# Designing a helical minibinder against an SgcJ/EcaC family oxidoreductase

The site on this SgcJ/EcaC family oxidoreductase from Actinomycetes mixes exposed aromatic and aliphatic side chains with many charged ones, most of them acidic. A binder must cover the greasy surface without stranding nearby charges away from water. All structures and binding effects described here were computed, and none was measured.

Target sequence: MNDTVENFLARITQAWNNADAAAYAREFTEDATYVIFLGDALRGREEIERTHHDVLTKWQRGTKLVVEPVAVTELDRDVATVLTVGGIGADEPIEHDKFQTFTLVRRDGRWRCAAFQNTEMSDRAKRMSHS

Starting binder, 71 residues: NRRREFLRRVRRLFRRALRLARDFIDEVREIRRNPGSPADAPRQIRIAYQFRFEGFQRDLRRLRRVFREYL

The two are predicted to dock like this:
Amino acid sequence: MNDTVENFLARITQAWNNADAAAYAREFTEDATYVIFLGDALRGREEIERTHHDVLTKWQRGTKLVVEPVAVTELDRDVATVLTVGGIGADEPIEHDKFQTFTLVRRDGRWRCAAFQNTEMSDRAKRMSHS
Amino acid sequence: NRRREFLRRVRRLFRRALRLARDFIDEVREIRRNPGSPADAPRQIRIAYQFRFEGFQRDLRRLRRVFREYL
């Protein structure tokens, strides 16, 4: 059974929604880079997990993640980039106020993220979305 | 009545803001007391601020939306 980009997105969403930092971080490669929307970077699965333990249990406790693909580009059989829109929130509807780019690699039949970028939408993009 | 709903949401937002500020201050104190926490206390404080501030900004945007509907 081949894993899909959609399965990857579902897994990270489910891990966030279950407040499971270990499951969330397992979706990243061991040496992944992770850029937070305000420009700080995490390096490696261990830092991603440690930081998201605090995110999911304290700083953003009780929020749900929504991530919707905008474009999937398969660069090779086992390499893809994914542009998404999404965001987090405690109450529906959850505002889609950020773009994400994922660089995904597939190994042993499973997609994982090697590089993640999260960017807050400009004021112009937010007005077009009516947020 | 939309005016009463707006005022209820304003009160709820103020209570949440005070709790978020208190929780953040407590977190900064905890991070400073544990210098062996992940690598870089100033960086960890900055990351905590970014996530807590974003949550508050989301609450403010929702309040502004209710206010626009009131007008």
């Amino acid at each position: 059974m081949n894993d899909t980009v959609e399965n990857f997105l579902a897994r990270i969403t489910q891990a966030w929604n279950n407040a499971d930092a270990a499951a969330y971080a397992r979706e990243f490669t061991e040496d992944a880079t992770y850029v937070i929307f305000l420009g700080d970077a995490l390096r490696g699965r261990e830092e991603i997990e440690r930081t998201h333990h605090d995110v999911l249990t304290k700083w953003q406790r009780g929020t749900k993640l929504v991530v919707e693909p905008v474009a999937v580009t398969e660069l090779d059989r086992d390499v893809a980039t994914v542009l998404t829109v999404g965001g987090i929130g405690a109450d529906e509807p959850i505002e889609h106020d950020k773009f994400q780019t994922f660089t995904l690699v597939r190994r042993d039949g499973r997609w994982r993220c090697a590089a993640f970028q999260n960017t807050e939408m400009s004021d112009r993009a937010k007005r077009m979305s009516h947020s | 009545n939309r005016r009463r709903e707006f005022l209820r949401r304003v009160r709820r937002l103020f209570r949440r803001a005070l709790r978020l500020a208190r929780d953040f201050i407590d977190e900064v104190r905890e991070i400073r007391r544990n210098p062996g926490s992940p690598a870089d206390a100033p960086r960890q404080i900055r990351i905590a601020y970014q996530f807590r501030f974003e949550g508050f900004q989301r609450d403010l945007r929702r309040l502004r939306r209710v206010f626009r509907e009131y007008l």

The binder met the site mainly through its second helix. Below, target residues are labelled as such, and all others belong to the binder.

## Trial 1: R43Y/F51L/R58L

R43 bonded to the backbone of target A41 and paired with target E47. F51 lay against target I36, V55 and W59, while R58 hydrogen-bonded to target Q60 and I88. Together, the replacements were predicted to be a regression from the starting design. No reliable binding arrangement emerged, and the loss could not be assigned to any one position.

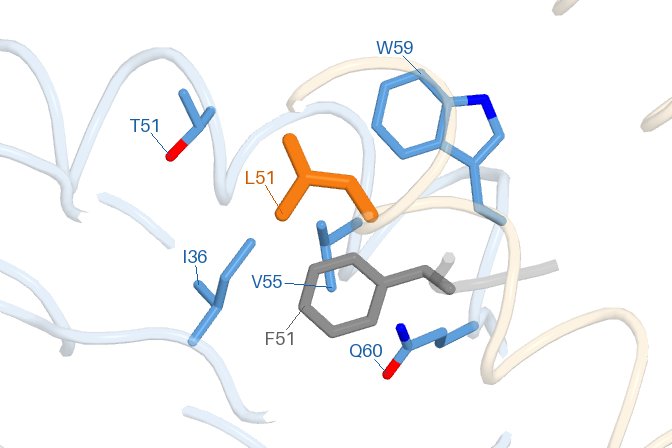
F51L beside target I36, V55, W59 and Q60, with the old side chain gray, the new one orange and target residues blue. Only one of the repeated predictions is pictured each time, with dashes for its possible hydrogen bonds; a bond that most other predictions lack is treated as absent in the text.

## Trial 2: F51Q

This trial changed only the phenylalanine that faced target I36, V55 and W59. The variant underperformed the starting design in the prediction. Again the binder found no convincing placement, probably because a polar amide is a poor substitute for a ring on this hydrophobic patch.

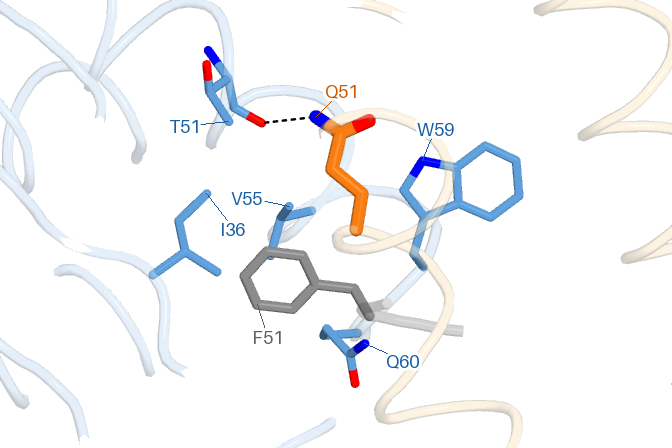
F51Q with target I36, V55, W59 and Q60.

## Trial 3: R19E/Q44R

Neither R19, on the first helix, nor Q44, on the second, had a lasting target contact. The pair strengthened predicted binding and entered the working design. R44 formed a salt bridge with target D54, despite lying near target R50, while E19 stayed unengaged. The bridge may have helped, but the replacements were never separated.

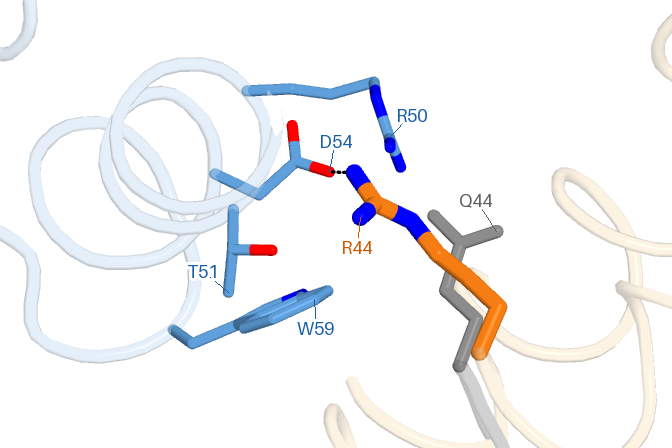
Q44R with target R50, T51, D54 and W59.

## Trial 4: R52I/Q57R/R62Q

R52 rested on target W59, Q57 grazed target F37 and E120, and R62 paired with target D91. The computed result was an improvement on the working design, and all three were carried forward. I52 kept the tryptophan contact, R57 bridged to target E120, and Q62 largely released target D91, which R12 picked up. A nonpolar neighbour for the indole and a cation for the glutamate were both plausible contributors.

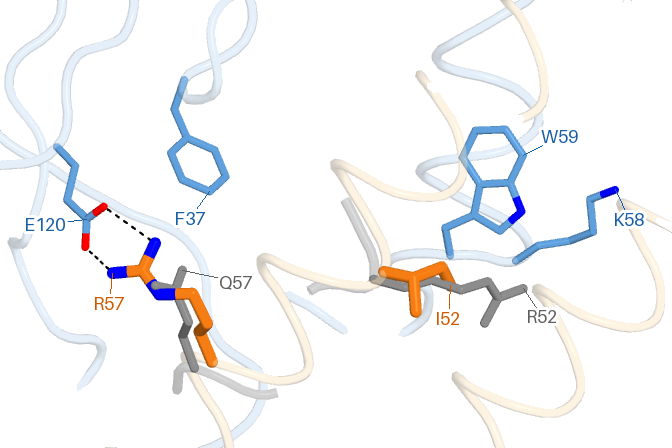
R52I and Q57R with target F37, K58, W59 and E120.

## Trial 5: F51W

F51 was still seated among target I36, V55, W59 and Q60. With tryptophan there, the modelled binder performed like the working design, which stayed as it was. W51 kept those contacts and reached target W16, while R44 lost its salt bridge. The patch apparently had room for a larger aromatic ring.

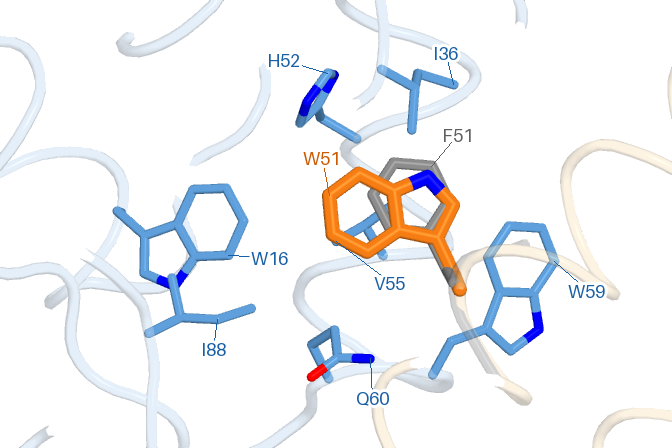
F51W with target W16, I36, V55, W59 and Q60.

## Trial 6: R12A/D23N/Q50Y

R12 paired with target D91, D23 skimmed target K58, W59 and R61, and Q50 touched target L38 and hydrogen-bonded to target D40. The replacements left predicted binding about the same and were not kept. A12 lost the bridge, N23 remained marginal, and Y50 touched target L38 without the hydrogen bond. Neither lost interaction seemed essential.

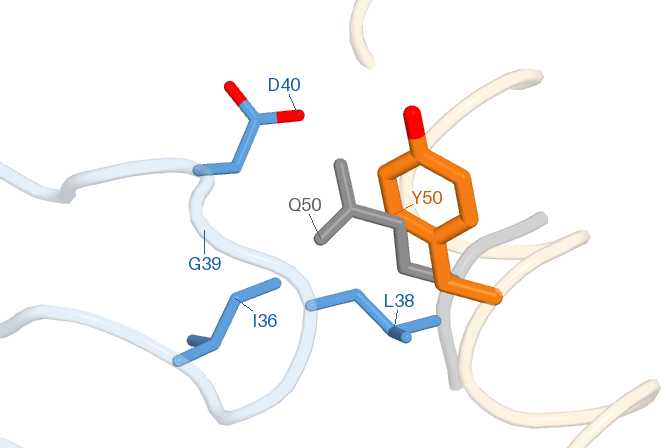
Q50Y with target I36, L38, G39 and D40.

## Trial 7: R43H/E54K/R61N

All three old residues made salt bridges: R43 with target E47, E54 with target K98, and R61 with target E95 and D97. The prediction was a regression from the working design. H43 still hydrogen-bonded to target A41 and E47, but K54 faced the like charge of target K98, and N61 disengaged. Poorer charge matching was the likely cost, though its share at each position was unknown.

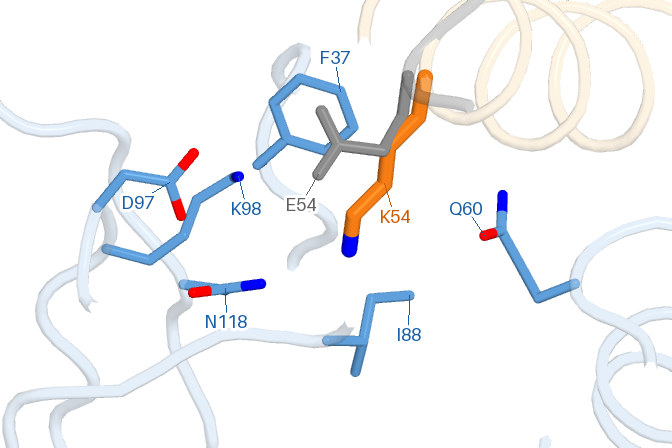
E54K with target F37, Q60, I88, D97 and K98.

## Trial 8: F53I/E54K

F53 only brushed target L38, while E54 lay on target F37 and paired with target K98. In the model, this binder fell far short of the working design. I53 settled against target L38 and K54 against target F37 and I88, but the bridges from positions 54 and 44 vanished. Both setbacks with E54K suggested a preference for the acid, although that replacement was never tested alone.

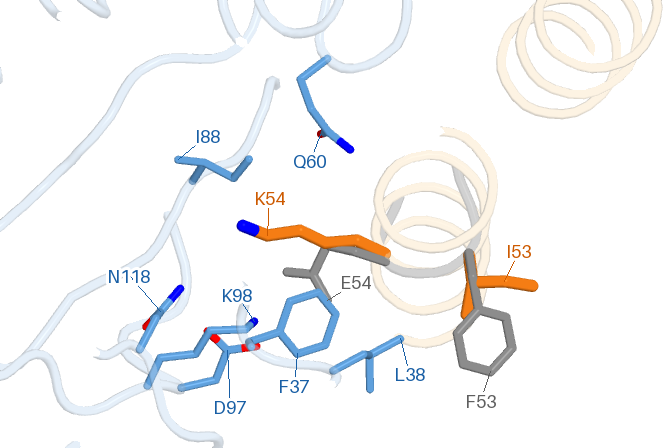
F53I and E54K with target F37, L38, I88 and K98.

## Trial 9: A48Y/R58F

A48 touched target W59, and R58 lay along target I88 and G89 while hydrogen-bonding to target Q60. The replacements greatly weakened predicted binding. Y48 still met the tryptophan, whereas F58 touched target G89 and A90 but neither Q60 nor I88. Either ring may have been too bulky for its space.

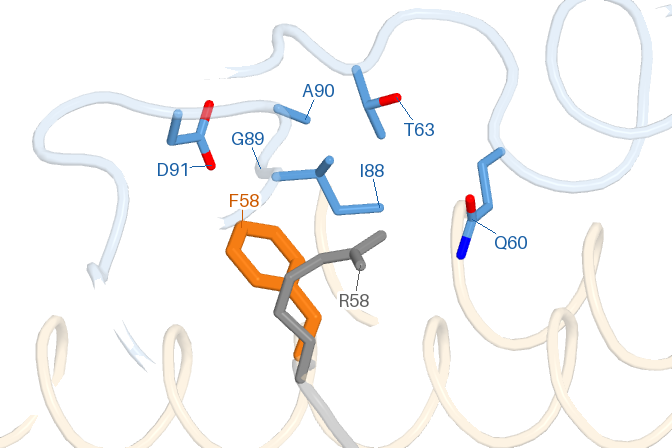
R58F with target Q60, T63, I88, G89 and A90.

## Trial 10: A48V

The alanine against target W59 was replaced by itself. The computed outcome was essentially no change, so the working design kept A48. V48 held the same contact, suggesting that a little extra bulk fitted. R44 again lost its bridge with no net penalty, casting doubt on that bridge's importance.

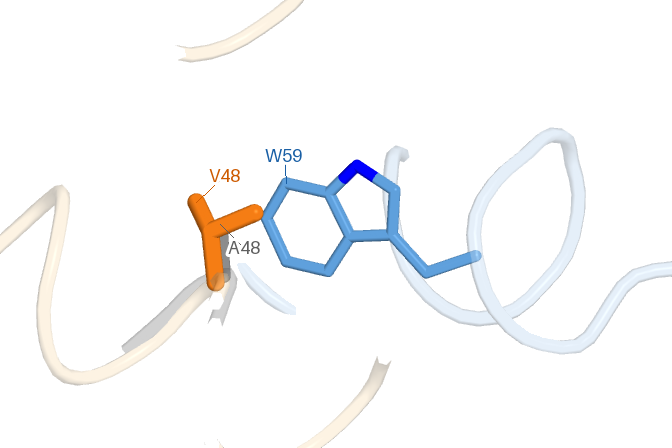
A48V with target W59.

## Trial 11: R16M/R58D/R61W

R16 paired with target D91, R58 contacted target Q60, I88 and G89, and R61 bridged to target E95 and D97. This variant was predicted to perform far below the working design. M16 lost touch, D58 sat near the like charges of target D97 and E120, and W61 instead met target D123 and K126. Removing cations and adding an acid probably clashed with this acidic region.

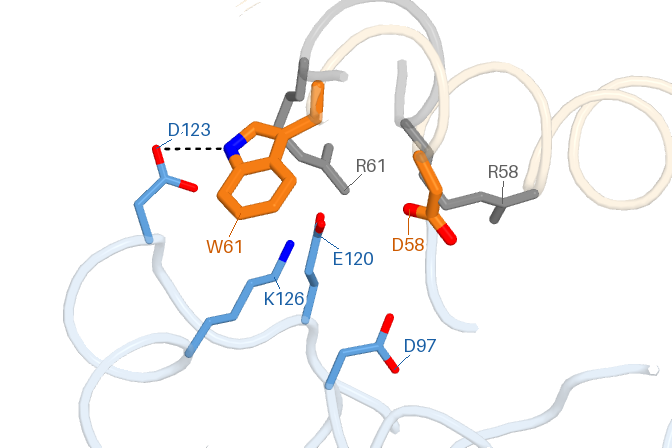
R58D and R61W with target D97, E120, D123 and K126, the old binder overlaid on the new pose.

## Trial 12: R58V

Here R58, with its hydrogen bond to target Q60 and its contacts with target I88 and G89, was replaced alone. Valine greatly strengthened predicted binding and joined the working design. V58 nestled against target T63, I88 and G89, and I47 gained contact with target I36 and L42, while R12, R16 and E27 lost their salt bridges.

A compact nonpolar side chain probably let the helix seat more closely. The earlier leucine, phenylalanine and aspartate variants all carried other replacements, so their individual effects remained unknown.

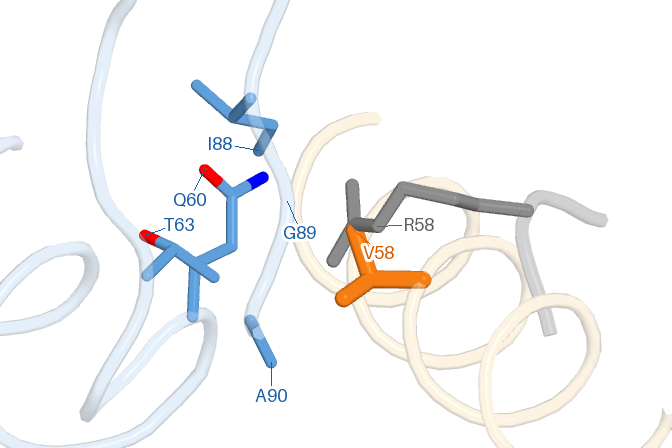
R58V with target Q60, T63, I88, G89 and A90.

## Trial 13: Q50Y

Q50 now lay across target I36, L38 and D40, hydrogen-bonding to the aspartate's side chain and backbone. Tyrosine brought no appreciable predicted change and was not adopted. Y50 covered the same residues without those bonds, so its ring may have compensated for them.

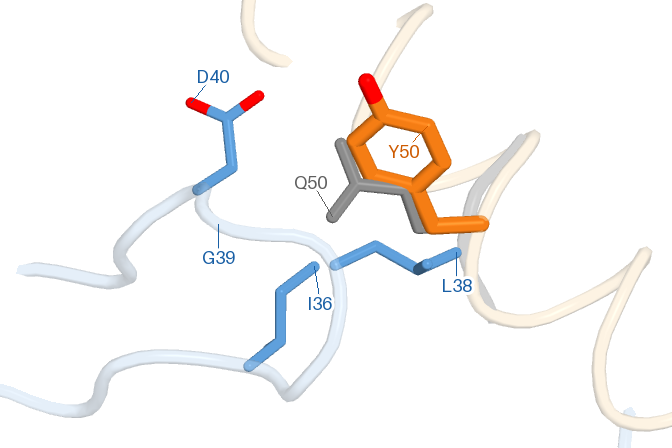
Q50Y with target I36, L38, G39 and D40.

## Trial 14: F56Q

F56, on the second helix, had no persistent contact with the target. The modelled variant did far worse than the working design. It had no dependable bound pose, which interface contacts did not explain. The phenylalanine may have supported the binder's own fold.

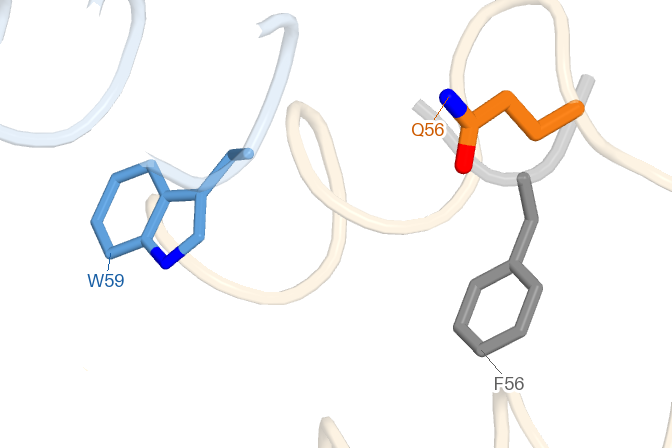
F56Q with target W59.

## Trial 15: R57T/R65Y

R57 bridged to target D97 and E120, while R65 paired with target D91 and hydrogen-bonded to the backbone of target D91, E92 and P93. The replacements weakened predicted binding. Neither new residue held on to the target, and fresh contacts from R9 and R16 apparently did not make up for that. At least one of the arginines probably mattered.

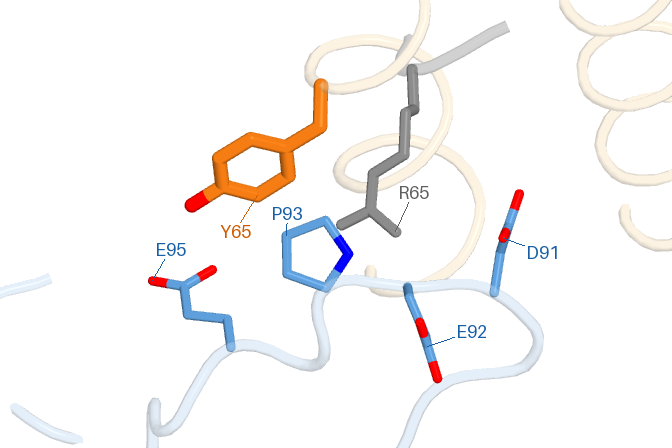
R65Y with target D91, E92, P93 and E95.

## Trial 16: E27T

E27, on the first helix, touched target W59 and sat near the like charge of target D54. The prediction showed about no change, and the replacement was not kept. T27 removed the repulsion and hydrogen-bonded to the tryptophan, but D23 lost its contact there, possibly offsetting any benefit.

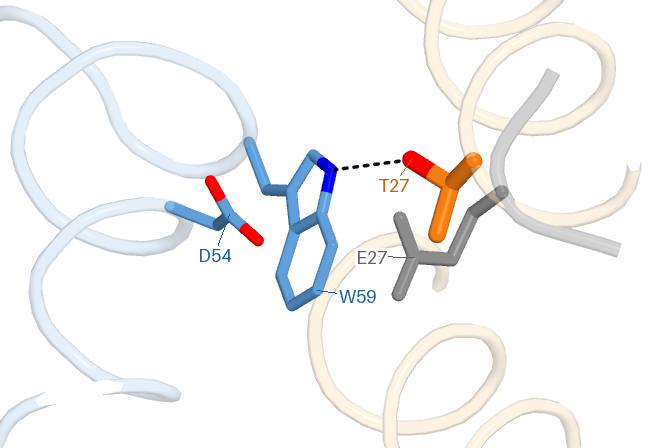
E27T with target D54 and W59.

## The final design

The best design was the one from trial 12, carrying R19E/Q44R/R52I/Q57R/R58V/R62Q. It was predicted to bind far better than the start, with a confidently modelled interface.

Final binder: NRRREFLRRVRRLFRRALELARDFIDEVREIRRNPGSPADAPRRIRIAYQFIFEGFRVDLRQLRRVFREYL

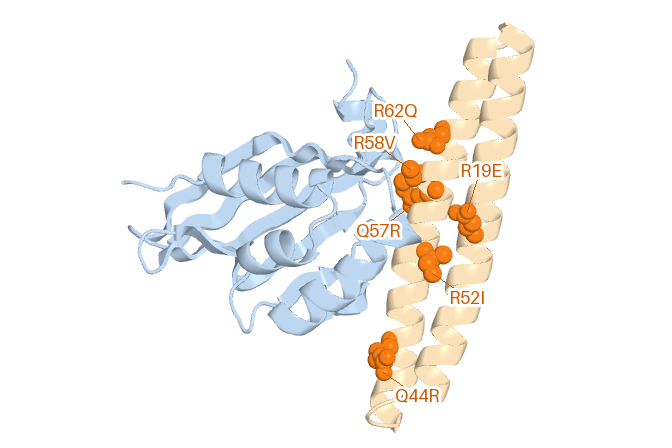
The whole final complex, with the target pale blue, the binder pale orange and side chains that differ from the start as orange spheres.

## What this target wants

The predictions favored a helix with a nonpolar centre and matched charges around it. Position 51 wanted an aromatic ring, phenylalanine or tryptophan, against target I36, V55 and W59, flanked by I47, I52 and a small residue at 48. The clearest single gain came from compact valine at 58, against target T63, I88 and G89.

On evidence from combined replacements, the models also favored arginines at 57, 61 and 65 facing target D91, E95, D97 and E120, and glutamate at 54 facing target K98. R43 and R46 paired with target E47 and D40 at the helix's other end, though their worth was never isolated. Positions 27 and 50 tolerated the alternatives tried.

The predictions argued against glutamine at 51 or at 56, even though F56 made no steady target contact. Less certainly, they disfavored lysine at 54, an acid at 58, and large rings at 48 and 58 together.